Shaping a nanobody against a Chryseobacterium DUF2442 protein

The target was a DUF2442 domain-containing protein from Chryseobacterium, possibly a single domain of it, and the binder was a 114-residue nanobody. Every structure and outcome here was computed, and no binding was measured in an assay.

Target sequence: MKSFDIKEIIGNKGKIVFDDLSTIDISLGIENNIDNLKEDLLQVELVNGNLLDVGWNPSFDIEGYFNVCVIKDYDWMGPFYLKKCNQWNDLNELIKEAIKFNLEK

Starting nanobody: QVQLQESGGGLVQAGGSLRLSCAASGSTSSIKIWGWYRQAPGKQREFVAISHGHYIKDAGSVKGRFTISRDNAKNTVYLQMNSLEPEDTAVYYCNVQTESGEYWGQGTQVTVSA

Structure prediction before any mutation:
């Protein structure tokens, strides 16, 4: 996989607000993309009004992690879903899982 | 810790406009969400508008008349309030959320006369 297909992953389950994630060549790995790994990578308003938010924290830090969040009622202190990973394949699966979790609740 | 200071409130005639400002100081790089809330006398505090990264939303009750914006260089969020109505009379509060906590300003009074 050379890039995420965010439009396909999201489909009709949300409206993409911001997407830098699909522009990254993930075949280069984390280390060779570190200058693209920032706190705001993907923001989607899901069909039930919840927010999907994906970012790398801390920005540009090789010791950082992807945060995959679903936020209900704009409550960042109590996220509806939150998981972390540091690999591209894991990120792809977490985004799909977060959307599925959001639909089942 | 984040400290917030609202300004820009006041008395205005119906149909008029105001711009509220909220300046943040302290650990401002940790702020994820900027928000405006309001509380009219005898009512519960209600959501007005929110800015979360590239996402912006306002409450249905303000009927698209209010616009949130921010200036990251000044650590300041604004609320542009147009076509004001007497029912918009309230204390308006700035709110921010970080991973470690939620912080509120002291509020600024907006009074809209008929």
């Amino acid at each position: 996989m050379k890039s995420f297909d965010i439009k396909e992953i999201i489909g009709n389950k949300g409206k993409i607000v911001f997407d830098d994630l699909s522009t990254i060549d993930i075949s280069l790995g984390i280390e060779n993309n570190i200058d693209n790994l920032k706190e705001d990578l993907l923001q989607v308003e899901l069909v039930n009004g919840n927010l999907l938010d994906v970012g790398w924290n801390p920005s540009f830090d090789i010791e950082g992690y992807f945060n995959v969040c679903v936020i209900k009622d704009y409550d960042w202190m109590g996220p509806f879903y939150l998981k972390k990973c540091n690999q591209w394949n894991d990120l792809n699966e977490l985004i799909k899982e977060a959307i599925k979790f959001n639909l089942e609740k | 810790q984040v400290q917030l200071q609202e300004s820009g409130g006041g008395l205005v005639q119906a149909g008029g406009s105001l711009r509220l400002s909220c300046a943040a100081s302290g650990s401002t790089s940790s702020i994820k969400i900027w928000g405006w809330y309001r509380q009219a006398p005898g009512k519960q505090r209600e959501f007005v508008a929110i800015s979360h990264g590239h996402y912006i939303k306002d409450a249905g009750s303000v009927k698209g008349r209010f616009t949130i914006s921010r200036d990251n260089a000044k650590n300041t969020v604004y609320l542009q309030m147009n076509s004001l109505e007497p029912e918009d009379t309230a204390v308006y509060y700035c709110n921010v959320q970080t991973e470690s906590g939620e912080y509120w300003g002291q509020g600024t009074q907006v009074t809209v006369s008929a």

The target's site combined strand residues, including Val17, Phe18, Gln43, Glu45, Leu51, Asp53 and Ile71, with loops carrying Glu39, Asp40 and Tyr74 through Met77. Numbering is sequential along each chain, with no antibody scheme. Each round made one nanobody change to the baseline, the best design so far.

The first round made T98S in CDR3, where the threonine only grazed target Met77. The predicted verdict was beneficial, and the change was kept. Serine brushed target Trp76 and Met77, and neighbouring binder Gln97 gained a hydrogen bond to the Met77 backbone. Losing the methyl may have let the loop settle.

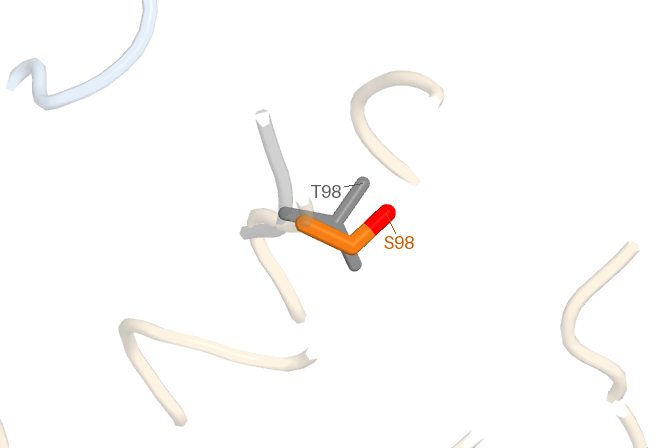
T98S, with no target residue near enough to draw; close-ups show the old side chain in gray, the new in orange and target residues in blue. These views use one predicted model apiece and draw its polar contacts as dashes; some don't hold up in repeat predictions, and the text doesn't count them.

Next came Y55N in CDR2. The tyrosine packed against target Val17, Glu45, Leu51 and Tyr74 and hydrogen-bonded to Glu45. The modelled complex seemed far more loosely bound. No reliable pose emerged, but a small amide presumably could not cover that largely hydrophobic patch.

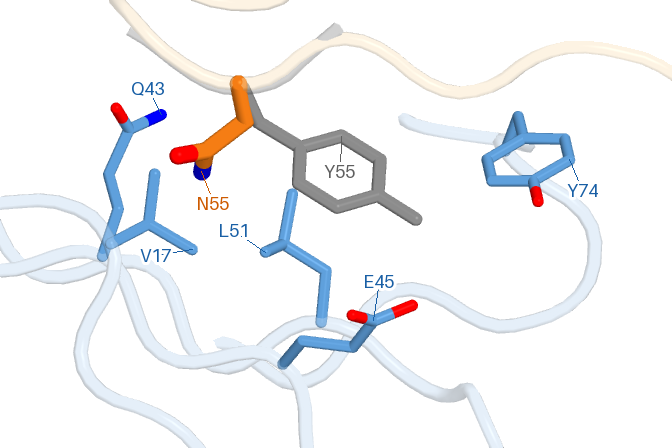
Y55N laid onto the earlier design's pose, with target Val17, Glu45, Leu51 and Tyr74.

Y55F removed only the hydroxyl through which that tyrosine bonded to target Glu45. This loosened the predicted grip. The ring kept its packing partners, but the hydrogen bond vanished and binder His52 left target Ile71. A new salt bridge from binder Lys57 to Glu45 apparently did not compensate.

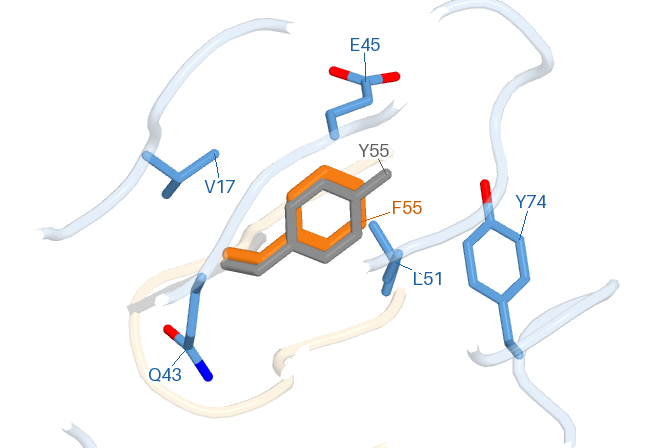
Y55F with target Val17, Glu45, Leu51 and Tyr74.

H52F replaced a CDR2 histidine that lay against target Ile71 and made a backbone hydrogen bond to Gln43. The variant was predicted to bind far more strongly and became the baseline. Phenylalanine retained both contacts and added packing on target Leu51, Asp53 and Trp76, while binder Tyr55 gained a backbone bond to Gln43. The larger, nonpolar ring probably filled this space better.

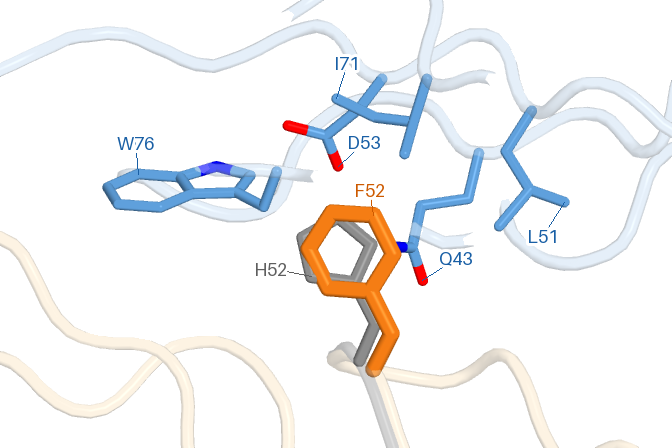
H52F with target Gln43, Leu51, Asp53, Ile71 and Trp76.

I33V shortened a CDR1 isoleucine resting on target Trp76. Binding held roughly steady in the model, and the baseline stood. Valine still reached Trp76, so the extra carbon seemed to contribute little.

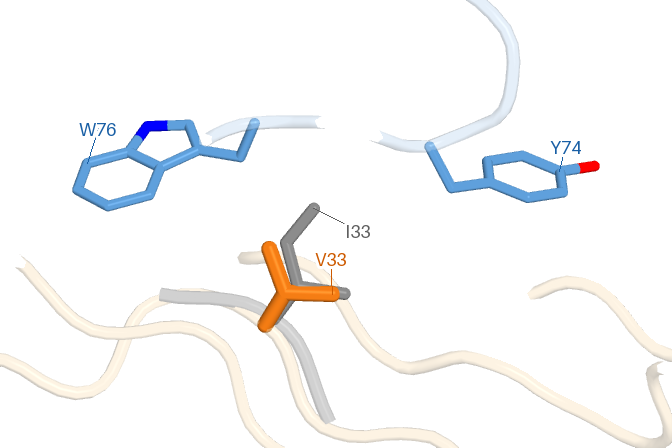
I33V with target Tyr74 and Trp76.

Y55L put an aliphatic side chain in place of the tyrosine that spanned target Val17, Leu51 and Tyr74 and bonded to Gln43 and Glu45. The computed effect was a reduction in binding. Leucine touched only Val17 and Leu51 and made neither hydrogen bond, suggesting that hydrophobicity alone was not enough.

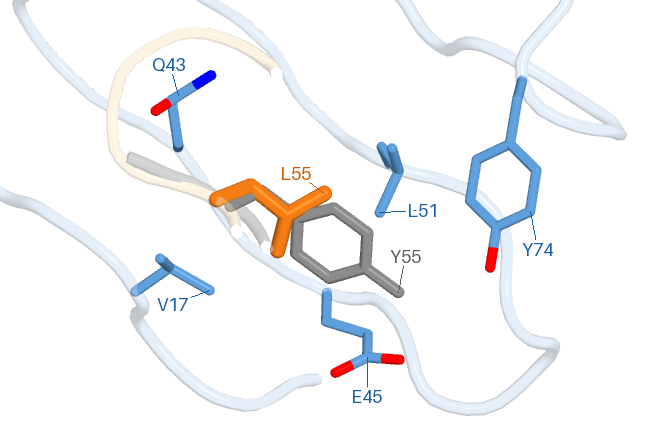
Y55L with target Val17, Gln43, Glu45, Leu51 and Tyr74.

Q97T changed the CDR3 glutamine that hydrogen-bonded to the backbone of target Tyr74, Trp76 and Met77 and packed on Met77. The prediction judged it severely detrimental. Threonine lay against Trp76 and Met77, and binder Lys57 picked up target Tyr74, but the bonds to the loop were gone. Threonine was probably too short to make them.

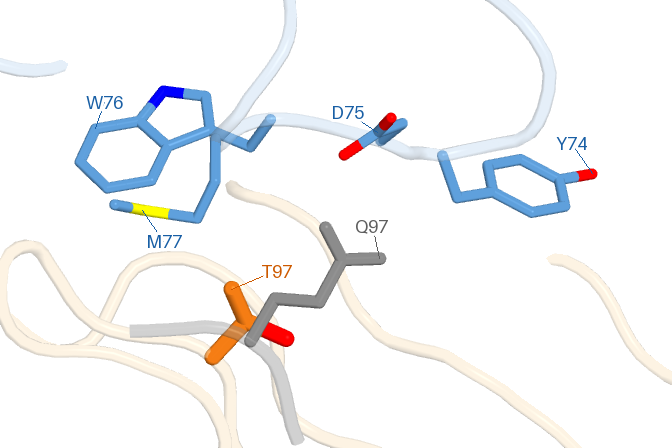
Q97T with target Tyr74, Asp75, Trp76 and Met77.

I33M exchanged the isoleucine on target Trp76 for a longer, unbranched residue. The predicted complex seemed more tightly bound, and the change was carried forward. Methionine packed on target Ile71 and Tyr74 instead, while binder Glu99 lost contact with Trp76. Its flexible reach likely found hydrophobic surface that isoleucine and valine could not.

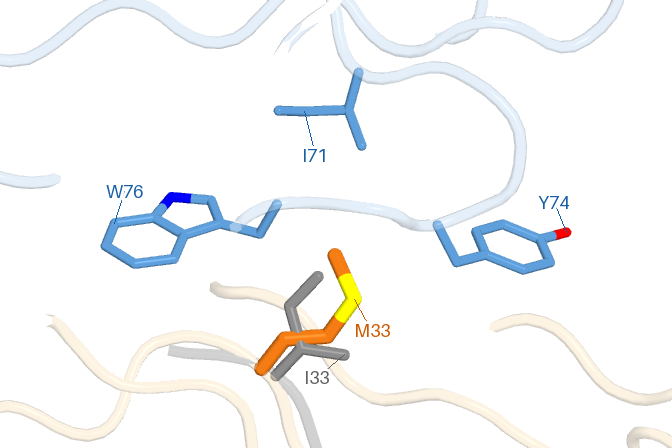
I33M with target Ile71, Tyr74 and Trp76.

S100Y enlarged a CDR3 serine that had no consistent contact with the target. It left the modelled grip essentially unchanged and was not kept. Tyrosine found no stable partner either, presumably because the position lay outside the interface.

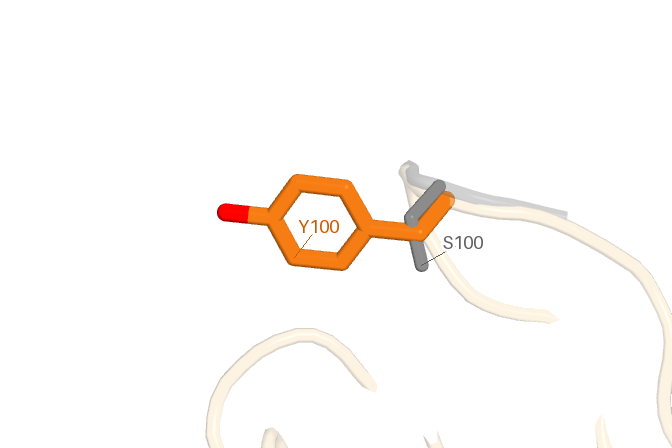
S100Y, with no target residue near enough to draw.

F52H restored histidine where phenylalanine packed on target Leu51, Asp53, Ile71 and Trp76. This version was expected to bind less strongly. Histidine kept the backbone bond to target Gln43 and added a hydrogen bond to Asp53, but lost Trp76. Nonpolar packing seemed to be worth more here than the polar bond.

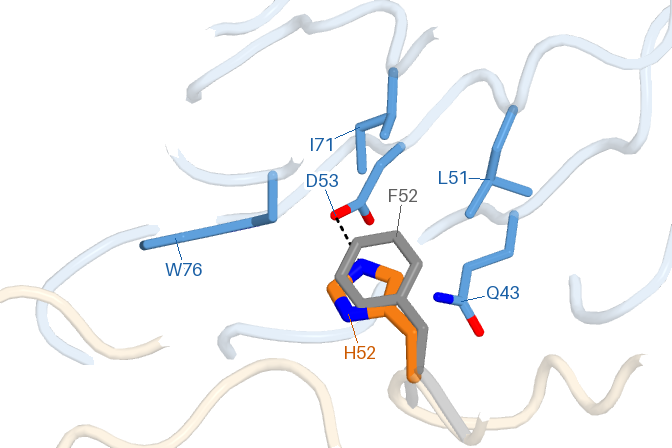
F52H with target Gln43, Leu51, Asp53, Ile71 and Trp76.

K32R altered a CDR1 lysine that formed a salt bridge with target Glu39 and leaned on Trp76. Predicted binding stayed about level, so lysine remained. Arginine kept Trp76 and paired with target Asp40 and Asp53 instead of Glu39. Either long cation apparently suited this acidic area.

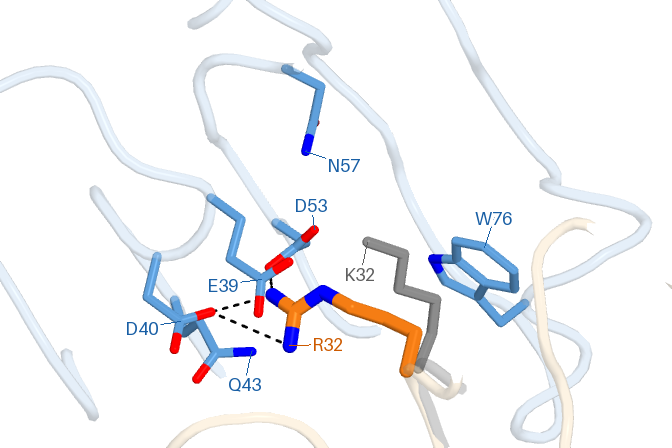
K32R with target Glu39, Asp40, Asp53 and Trp76.

H54D replaced a CDR2 histidine that packed on target Phe18 and Asp40 and made a backbone hydrogen bond to Gln43. The computed effect was a large loss of binding. The model could not place this variant with confidence, though giving up a ring and putting negative charge beside Asp40 are plausible causes.

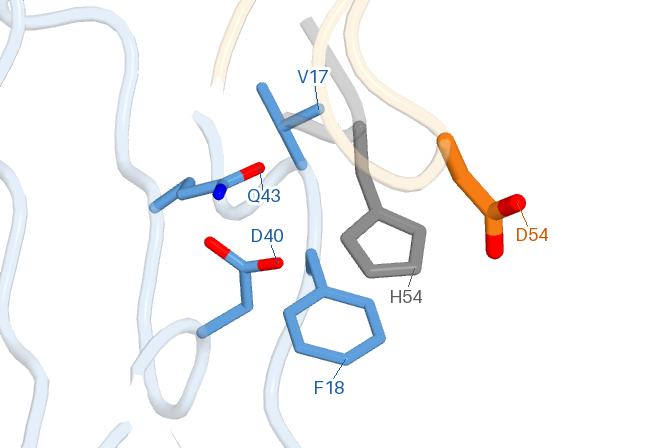
H54D with target Val17, Phe18, Asp40 and Gln43.

Y55H swapped in a smaller ring for the tyrosine, which now packed on target Val17, Glu45 and Leu51 and bonded to Gln43 and Glu45. The predicted verdict was strongly detrimental. Histidine touched Glu45 and Leu51 but lost Val17 and both hydrogen bonds. Like asparagine, it probably offered neither enough nonpolar surface nor the hydroxyl's reach.

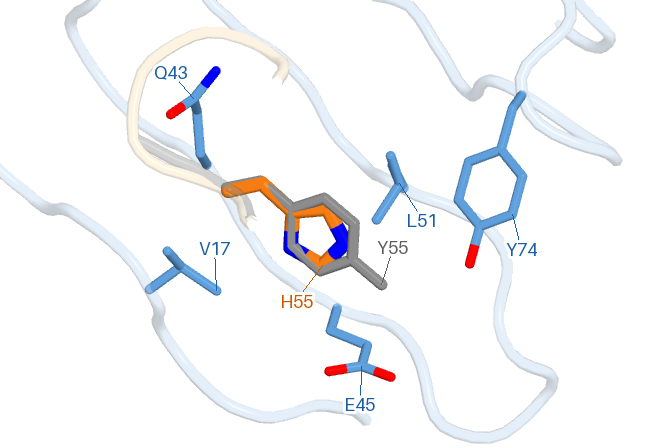
Y55H with target Val17, Gln43, Glu45 and Leu51.

K57F changed the CDR2 lysine that formed a salt bridge with target Glu45. The modelled complex seemed much more loosely bound. Phenylalanine packed on target Tyr74, which apparently was a poor exchange for the charge pair.

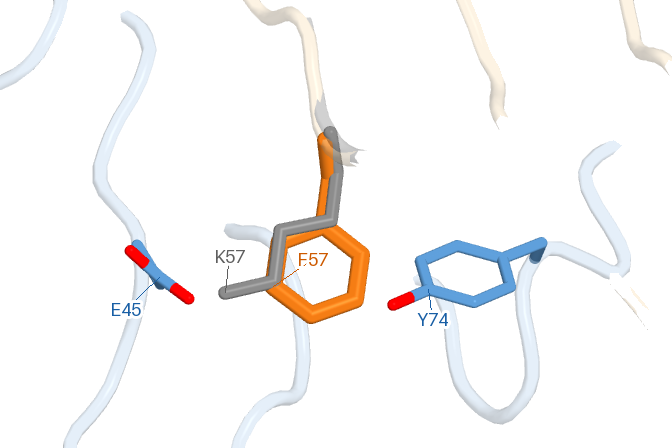
K57F with target Glu45 and Tyr74.

F52R put a charged residue where phenylalanine sat among target Leu51, Asp53, Ile71 and Trp76. It greatly loosened the predicted grip. Arginine formed a salt bridge with Asp53 and kept Trp76 and the backbone bond to Gln43, but lost Leu51 and Ile71. Nearby packing shifted too, with binder Lys32 and Met33 losing contacts and Ile50 and Lys57 gaining them. As with histidine, engaging Asp53 did not seem to repay the lost hydrophobic fit.

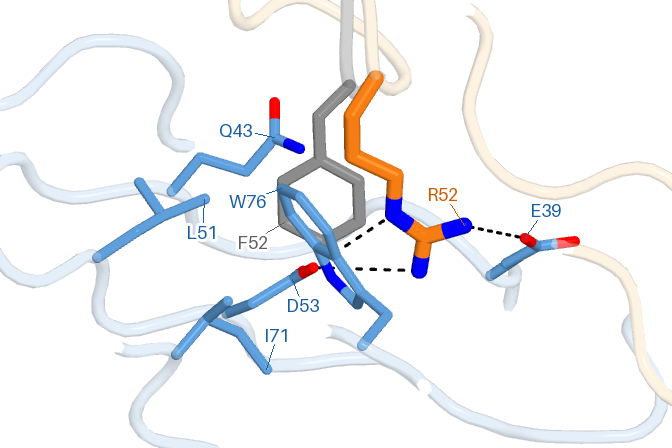
F52R with target Gln43, Leu51, Asp53, Ile71 and Trp76.

Q97K replaced the glutamine that bonded to the backbone of target Tyr74, Trp76 and Met77 and packed on the latter two. The variant was predicted to bind less strongly. Lysine merely skimmed Tyr74 and Trp76. With the threonine result, this suggested that the loop needed an amide, able to donate and accept hydrogen bonds, at the right distance.

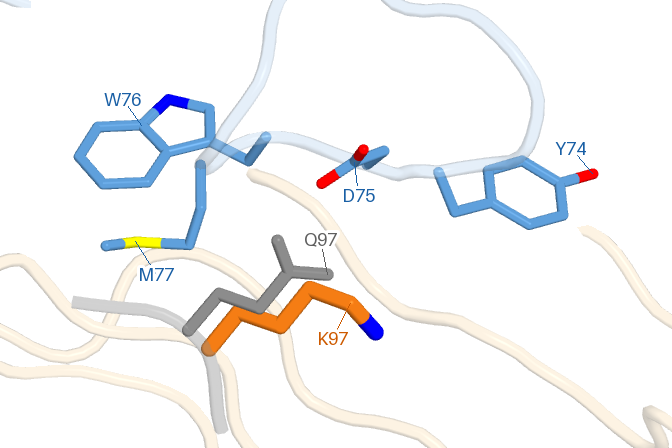
Q97K with target Tyr74, Asp75, Trp76 and Met77.

The best design carried I33M, H52F and T98S. It was predicted to bind far better than the starting nanobody, with a confidently modelled interface.

Final nanobody: QVQLQESGGGLVQAGGSLRLSCAASGSTSSIKMWGWYRQAPGKQREFVAISFGHYIKDAGSVKGRFTISRDNAKNTVYLQMNSLEPEDTAVYYCNVQSESGEYWGQGTQVTVSA

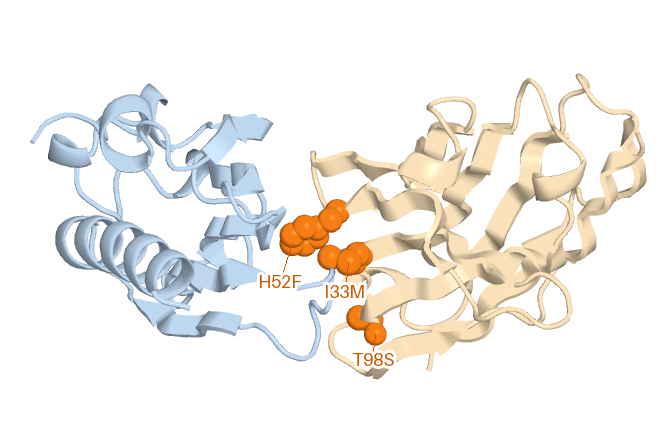
The final complex, with the target in pale blue, the binder in pale orange and side chains that differ from the start as orange spheres.

For this target, the predictions favor an interface built on CDR2. Binder position 52 wants a nonpolar aromatic ring among target Leu51, Ile71 and Trp76. Position 55 wants tyrosine, with its ring on target Val17 and Leu51 and its hydroxyl on Glu45. Binder His54 is best left against target Phe18, and Lys57 paired with Glu45. In CDR3, Gln97 secures the target's loop backbone, helped by serine at 98, while position 100 seems to matter little. In CDR1, methionine at 33 reaches target Ile71 and Tyr74, and lysine or arginine serves at 32. The predictions argue against polar or charged side chains at 52, aspartate at 54, and giving up the tyrosine at 55, the positive charge at 57 or the amide at 97.